Q: What is the target?

A: An EthD family reductase from Shimazuella, possibly just one domain of it.

Q: The target sequence is: MYKLLILFKKPENEEEFEHFYYEEFIPLAVNIDGLERMELTKIKPPFGIARDIPSPFDLQIEFYFQTKQTFQFFINESELGQEFQEKLSSYTAPIYTLAWGQTEVISKSEIVARYNEHLIRSSSQ
The starting design, an 89-residue minibinder, is: MPKPPSRRAQKLMFQFLWDLIRLSVKAADELDDDDDDDDDADHYLYLFELYYKDGKWRVAAGGPGLDLEEFRREKKEKSDRALALINSQ

A model of the two together, with the target as the first chain:
Amino acid sequence: MYKLLILFKKPENEEEFEHFYYEEFIPLAVNIDGLERMELTKIKPPFGIARDIPSPFDLQIEFYFQTKQTFQFFINESELGQEFQEKLSSYTAPIYTLAWGQTEVISKSEIVARYNEHLIRSSSQ
Amino acid sequence: MPKPPSRRAQKLMFQFLWDLIRLSVKAADELDDDDDDDDDADHYLYLFELYYKDGKWRVAAGGPGLDLEEFRREKKEKSDRALALINSQ
């Protein structure tokens, strides 16, 4: 799989961000061809003595694409990818980090299978 | 804490990061050989981050490959001009 990672810092106006998220961002995401899933992680401030210190980050979003071809098409060729860029650049939530890459999701059963294969190969050496 | 960048600077920052995403996706595809079709062996991340240091916004970039020599002088010059525009806001 291929993924795009977006790391939002805390917005100045949370209501404006929520409006953008539900009215602009999510409707675009619904229409992305080849999107396998979106993962959303809300970043909480740390517990401890300095509880009043604001978190530097608010939200992590990861888009997972089924194939390299659907990912590359979205990023570089699609009208939807261009609309996505235009909407995000027009919205004023601070985004200082973007990333992308190739990733693999490994189920627990696959972890067990790979480990058992390793043990067999190591015992025959 | 640094002051929040202006709305115009935030827009330029996102456009800059997105251009780096597009260029790195294209560069990585040009290095990807059809003969090497084994996806199990290749796990990687390209990461681009804007950070504030010594009174200026700067960019950090990381990713696999020799370097970002595909971002050669021309791509670097465009990147430097974009950072200068961000820092002029």
Where is the site?

A: The binder lays a helix against the target's helices and pairs a strand with the target's Tyr96 to Gln102 stretch. All structures and binding effects here are model predictions, with no assay behind them. Mutations are always in the binder, and the residues they contact are the target's. Each trial modifies the incumbent, the best design so far.

Q: The first trial is Lys11Tyr/Leu17Asp. Lys11 touches Ser89, and Leu17 lies against Tyr96, Thr97 and Leu98. What happens?

A: The variant is predicted to bind far worse, with no reliable pose. Burying a charge on Leu17's greasy patch is a plausible cause.

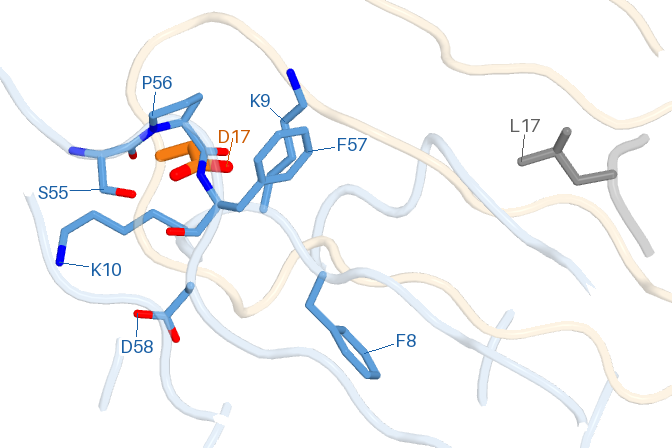
Leu17Asp overlaid on the earlier pose near target Phe8, Lys9 and Phe57, with the old side chain gray, the new orange and target residues blue. Throughout, dashed lines are the polar contacts of just the one model drawn; the text counts only contacts that most of the models share.

Q: And Ile21Arg/Trp57Met? Ile21 nestles among Ile75, Leu98, Ala99 and Trp100; Trp57 meets Tyr96.

A: This pair is predicted to impair binding severely. No convincing complex forms, perhaps because arginine is too long and polar for that hydrophobic hollow.

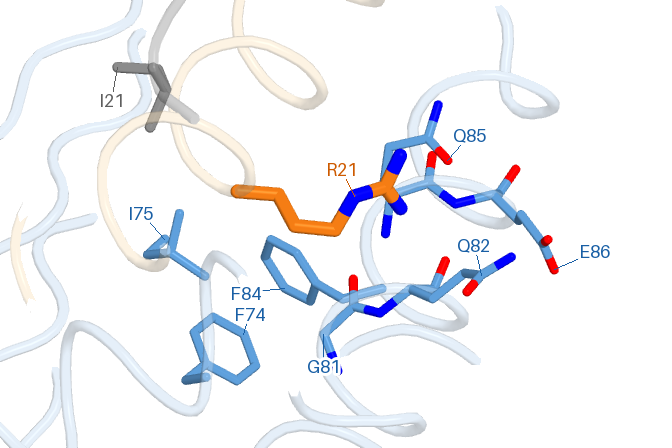
Ile21Arg overlaid on the earlier pose near target Phe74, Ile75 and Phe84.

Q: What about Met1Tyr/Lys11Arg/Tyr46Gln? Met1 touches Pro54, Lys11 touches Ser89, and Tyr46 meets Trp100 through both side chain and backbone.

A: It is predicted to bind worse. Tyr1 only grazes Pro54, Arg11 adds Ser90, and Gln46 adds a hydrogen bond to Trp100, while binder Ser24 stops packing there. An amide may cover tryptophan less well than a ring.

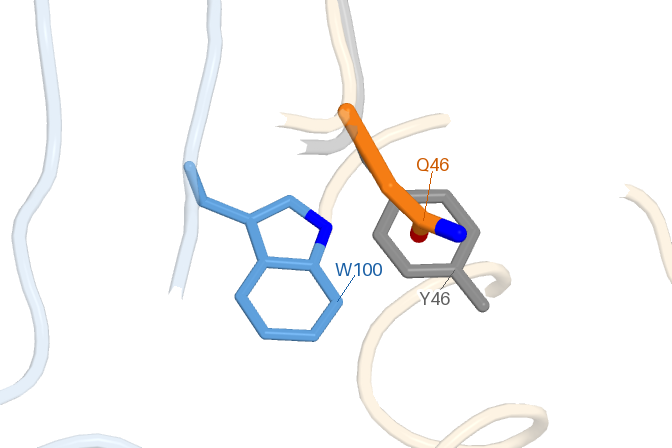
Tyr46Gln beside target Trp100.

Q: Next is Trp18Lys/Phe48Ser. Trp18 contacts Leu4, Ile75, Phe84 and Gln85; Phe48 makes a backbone bond with Leu98.

A: Binding is predicted to be far worse, and the pose is uncertain. Lysine probably suits that nonpolar pocket poorly, and losing phenylalanine may loosen the binder's fold.

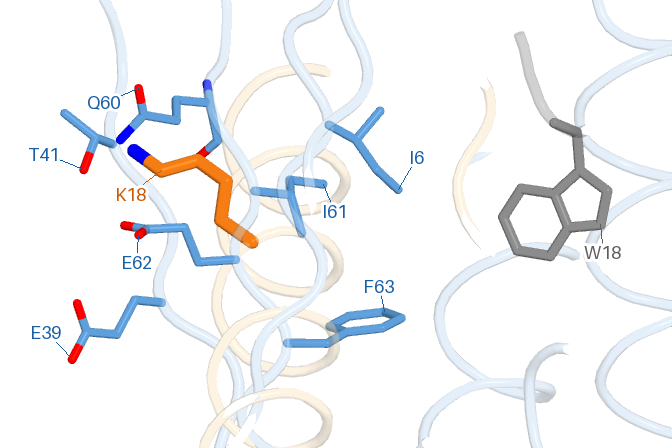
Trp18Lys overlaid on the earlier pose near target Ile6, Ile61 and Phe63.

Q: How does Leu17Gln/Asp39Asn fare? Leu17 covers Tyr96 through Leu98, and Asp39 has a backbone hydrogen bond to Gln102.

A: It is predicted to impair binding greatly, leaving no dependable pose. Both polar replacements of Leu17 accompany large losses, suggesting a need for hydrocarbon there.

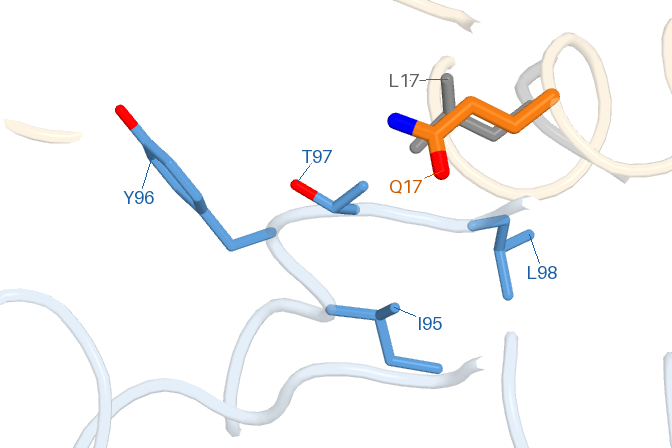
Leu17Gln with target Ile95, Tyr96, Thr97 and Leu98.

Q: And Pro4Lys/Gln10Arg? Pro4 has no lasting contact, and Gln10 only brushes Thr92, Ala93 and Pro94.

A: This design is predicted to bind better and becomes the incumbent. Both new residues form salt bridges with Glu12. Arg10 also packs against Thr92 and Pro94 and bonds to Thr92's backbone. Long, positive side chains seem to reach a previously unused acid, though their shares cannot be separated.

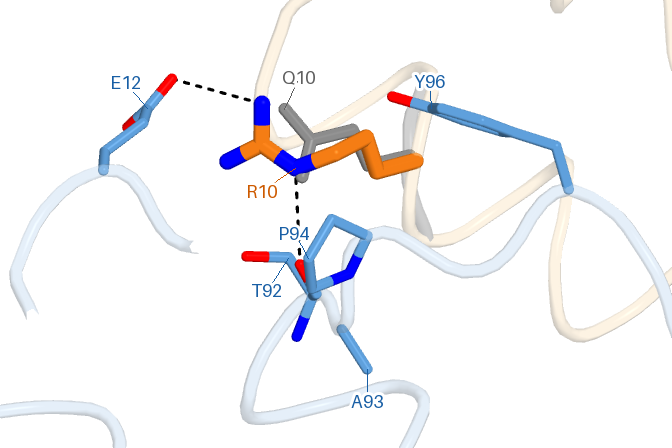
Gln10Arg with target Glu12, Thr92 and Pro94.

Q: What of Phe14Gln/Asp29Glu/His43Asn? Phe14 contacts Gln85, Leu88, Ser89, Ile95 and Leu98. Asp29 pairs with Lys68 and Gln72, and His43 meets Thr103 and Glu104.

A: Together they are predicted to impair binding. Gln14 bonds to Tyr91's backbone but leaves Gln85 and both leucines, which binder Trp18 now touches. Glu29 loses its salt bridge and hydrogen bond, and Asn43 keeps only the Glu104 bond. Poorer pocket filling and lost charge pairing may both count.

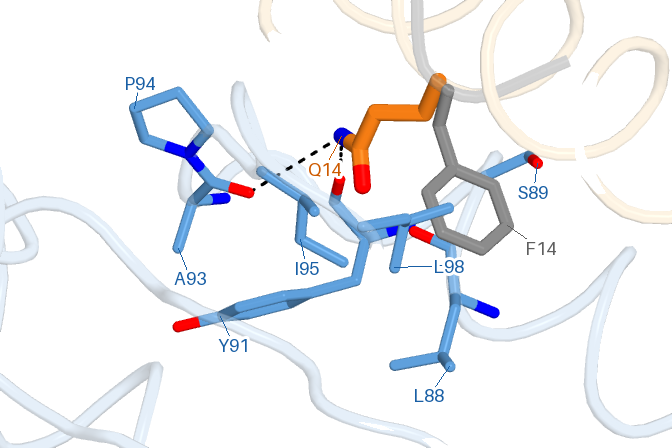
Phe14Gln with target Leu88, Tyr91, Ile95 and Leu98.

Q: And Lys11Arg/Ser24Gln? Lys11 rests on Ser89, and Ser24 hydrogen-bonds to Trp100.

A: The pair is predicted to bind much worse. Arg11 still touches Ser89, but Gln24 lies against Trp100 without the hydrogen bond. That spot may need a short polar side chain.

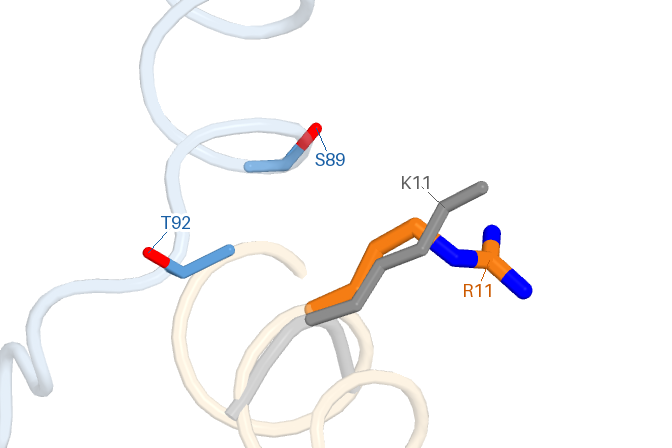
Lys11Arg with target Ser89 and Thr92.

Q: What about Met13Ala/Glu49Asp? Met13 leans on Tyr96, while Glu49 skims Tyr96 and Thr97.

A: A large loss of binding is predicted. Asp49 gains a hydrogen bond to Thr97, but Ala13 reaches nothing consistently, and binder Arg10 stops packing against Thr92. Uncovering Tyr96's ring may outweigh the new bond.

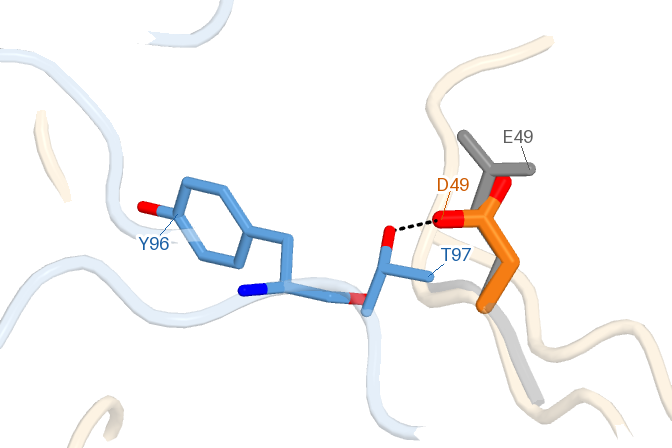
Glu49Asp with target Tyr96 and Thr97.

Q: Then comes Leu45Ala/Glu49Pro. Leu45 contacts Ala99 and Trp100; Glu49 is only lightly engaged.

A: This is predicted to bind far worse, with no trustworthy pose. Alanine removes hydrophobic surface, and proline, lacking a backbone NH, could distort the pairing strand.

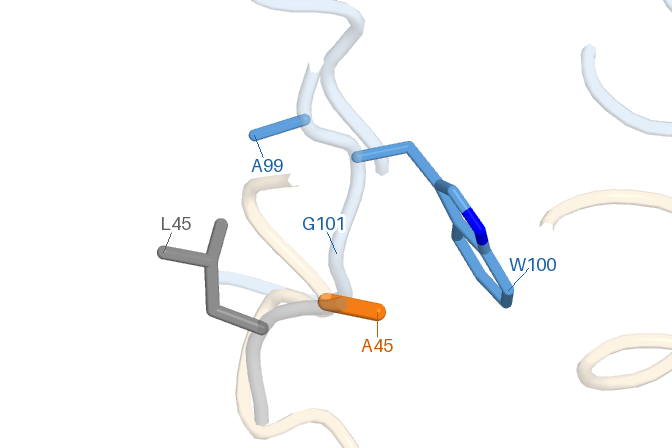
Leu45Ala overlaid on the earlier pose near target Ala99, Trp100 and Gly101.

Q: And Asp42Tyr/His43Arg? Asp42 grazes Gln102; His43 touches Thr103 and hydrogen-bonds to Glu104.

A: These mutations are predicted to impair binding. Tyr42 finds no steady partner, Arg43 shifts to Gln102, and binder Ser24 and Tyr44 stop packing against Trp100. Bulk in this loop may unsettle the adjoining strand.

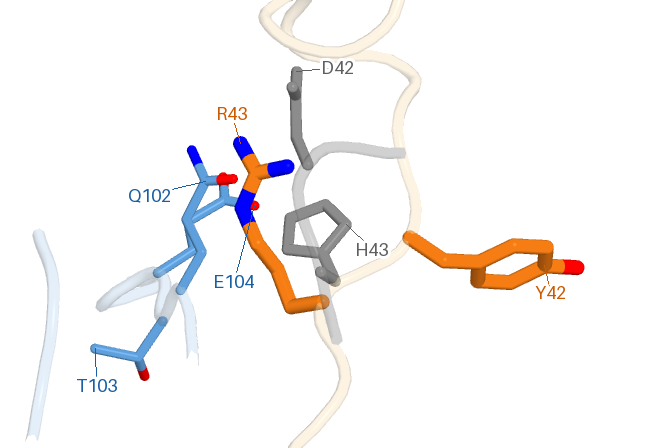
His43Arg and Asp42Tyr with target Gln102, Thr103 and Glu104.

Q: How about Arg22Tyr/Phe48Asp? Arg22 lies against Ile75 and Asn76, and Phe48's backbone pairs with Leu98.

A: The variant is predicted to bind much worse, and its placement is unclear. Aspartate, like serine earlier, could still make the backbone bond, so Phe48's ring may matter for supporting the strand.

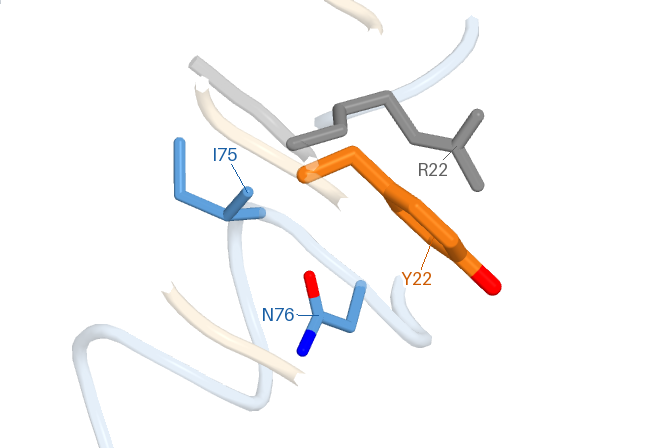
Arg22Tyr with target Ile75 and Asn76.

Q: And Gln15Ile/Asp29Leu? Gln15 brushes Gln85 and Ser89; Asp29 salt-bridges Lys68 and hydrogen-bonds to Gln72.

A: Predicted binding is about the same, so the incumbent stays. Ile15 touches Ser89, and Leu29 contacts Tyr2, Lys68, Gln72 and Trp100. Binder Asp32 also loses its bridge to Lys68. New packing may offset the lost polar bonds.

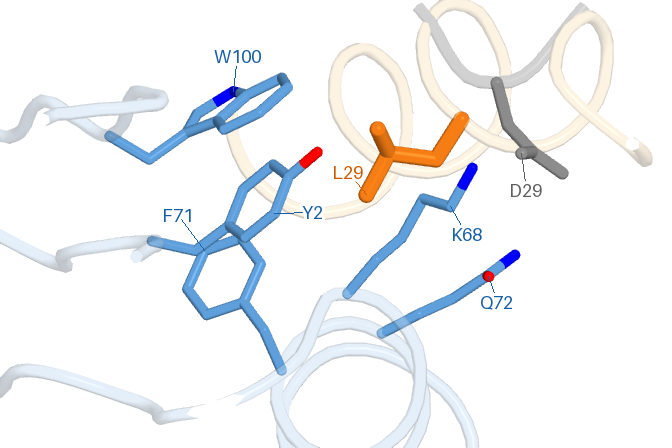
Asp29Leu with target Tyr2, Lys68, Gln72 and Trp100.

Q: What of Met1Ile/Lys4Leu/Leu45Gly? Met1 hardly reaches Pro54, Lys4 bridges to Glu12, and Leu45 covers Ala99 and Trp100.

A: They are predicted to impair binding sharply. Ile1 meets Pro54, Leu4 trades the salt bridge for Pro94, and Gly45 scarcely reaches the target. Binder Pro5 and Met13 also leave Tyr96. The lost charge and a more flexible strand could both contribute.

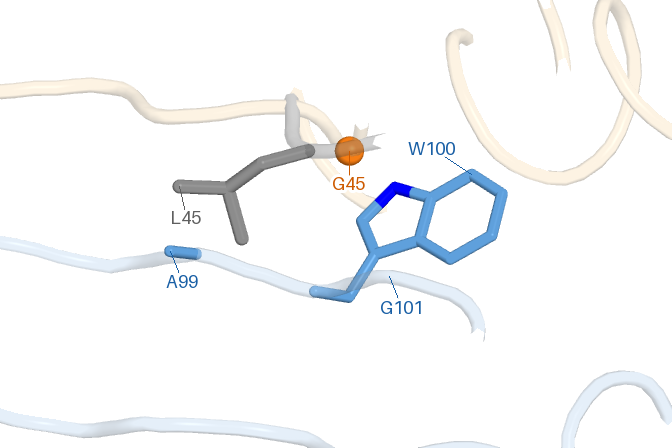
Leu45Gly with target Ala99, Trp100 and Gly101.

Q: And Trp18Phe/Glu49Arg? Trp18 sits among Leu4, Ile75, Phe84 and Gln85; Glu49 skims Tyr96 and Thr97.

A: This pair is predicted to bind far worse, without a credible pose. A smaller ring may underfill the pocket, though the charge reversal could also be responsible.

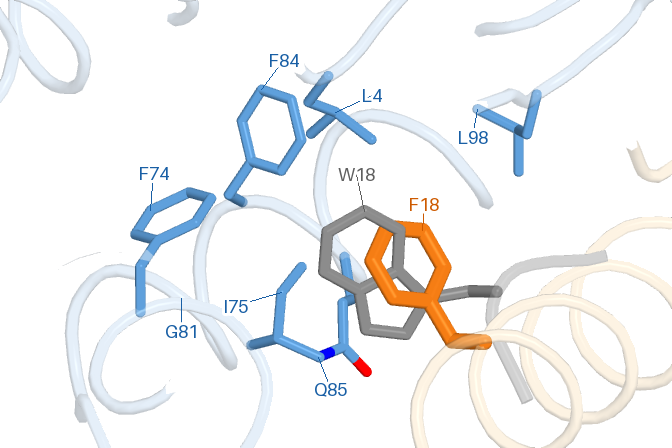
Trp18Phe with target Leu4, Ile75, Phe84 and Gln85.

Q: What about Phe14Trp/Arg22Met? Phe14 occupies the pocket by Leu88, Ile95 and Leu98, and Arg22 contacts Ile75 and Asn76.

A: Much worse binding is predicted. Trp14 reaches Ile6 but loses Gln85, Met22 keeps only Asn76, and binder Pro5, Ser24 and Lys26 lose packing. The larger ring may displace the helix.

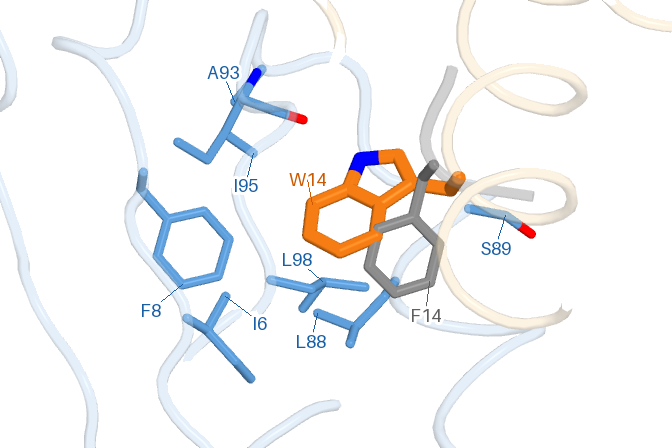
Phe14Trp with target Ile6, Leu88, Ile95 and Leu98.

Q: And Phe14Leu/Asp32Gln/Leu45Ile? Phe14 fills that same pocket, Asp32 bridges to Lys68, and Leu45 meets Ala99 and Trp100.

A: The combination is predicted to impair binding heavily, and no clear pose emerges. Two swaps stay hydrophobic, so shape may matter, but a charge is lost too.

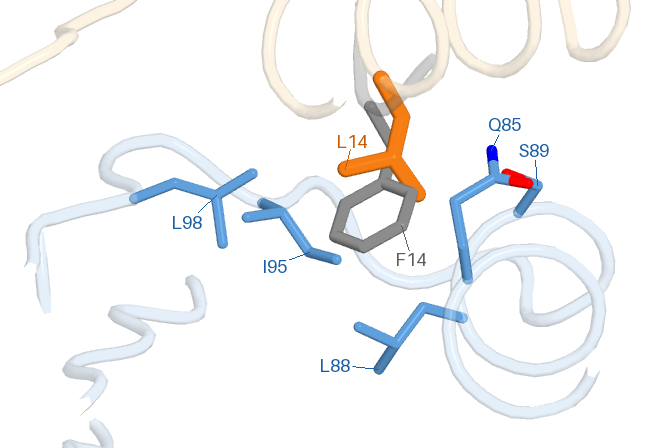
Phe14Leu with target Leu88, Ile95 and Leu98.

Q: How does Val25Ile/Ala28His fare? Val25 contacts Phe71, Gln72, Ile75 and Trp100; Ala28 touches Trp100.

A: It is predicted to improve binding and is carried forward. Both residues keep their partners, while binder Arg22 and Lys26 lose packing around Asn76. The contacts alone do not explain the gain; larger side chains may cover Trp100 more fully.

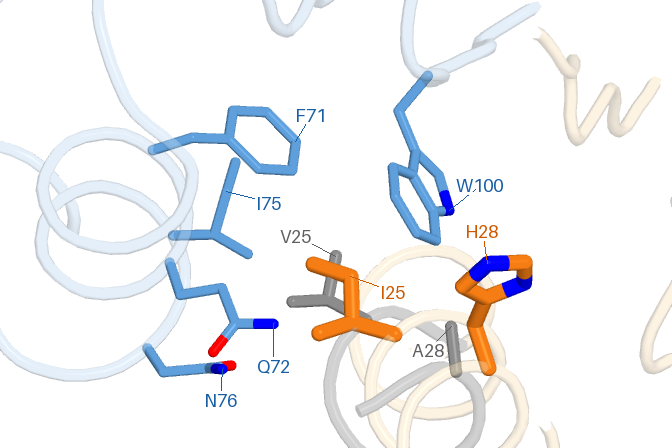
Val25Ile and Ala28His with target Phe71, Gln72, Ile75 and Trp100.

Q: And His43Pro/Leu47Ile/Glu49Gln? His43 now just grazes Gln102 and Glu104, Leu47 contacts Thr97 and Ala99, and Glu49 skims Phe57, Tyr96 and Thr97.

A: This variant is predicted to bind better and replaces the incumbent. Pro43 rests on Thr103, Ile47 keeps both partners, and Gln49 remains peripheral. Proline may stiffen the loop, and β-branched isoleucine suits a strand, but no mutation's effect is isolated.

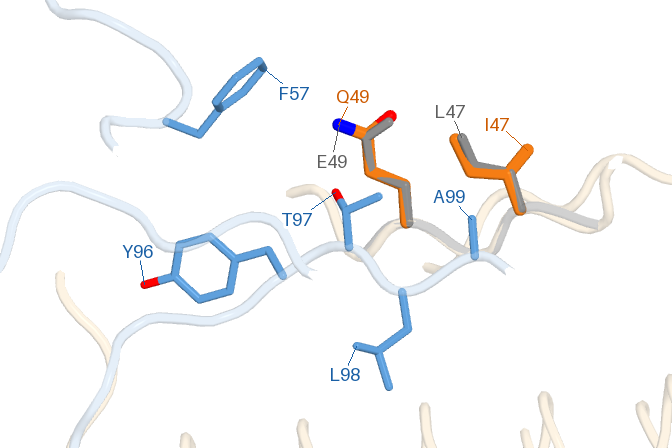
Leu47Ile and Glu49Gln with target Tyr96, Thr97 and Ala99.

Q: Which design is best overall?

A: That one, carrying Pro4Lys/Gln10Arg/Val25Ile/Ala28His/His43Pro/Leu47Ile/Glu49Gln. It is predicted to bind far better than the start, with a confidently modelled interface.

Its sequence is: MPKKPSRRARKLMFQFLWDLIRLSIKAHDELDDDDDDDDDADPYLYIFQLYYKDGKWRVAAGGPGLDLEEFRREKKEKSDRALALINSQ

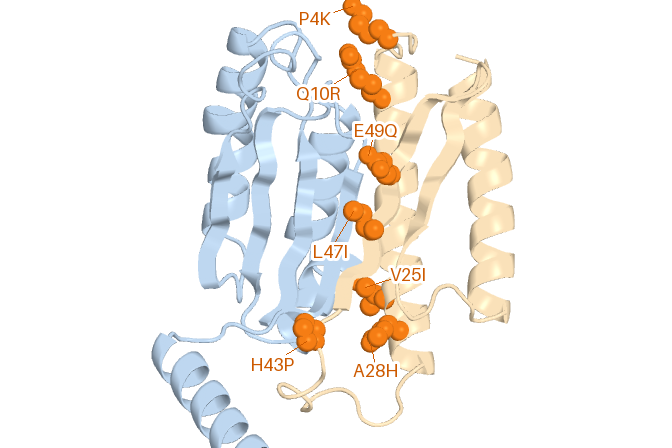
The final complex, with the target pale blue, the binder pale orange and side chains that differ from the start as orange spheres.

Q: What does this target want from a binder?

A: The predictions favor a hydrophobic helix face beside a paired strand, although mutations always come in groups, so individual preferences are inferred. On the binder's helix, they favor Phe14 and Trp18 in the pockets, aliphatic Leu17 and Ile21 over target Leu98, and Met13 against target Tyr96. Short, polar Ser24 and the larger Ile25 and His28 surround target Trp100.

Binder Tyr44, Tyr46, Phe48 and Leu50 supply backbone pairing, with hydrophobic Leu45 and Ile47 facing the target and Pro43 leading in. At the rim, the predictions favor positive binder residues at 4 and 10, near target Glu12, while position 29 appears to accept aspartate or leucine.

They disfavor polar or charged replacements in the hydrophobic core, resizing the binder's rings at 14 and 18, shrinking Met13 or Leu45, and placing glycine or proline within the pairing strand.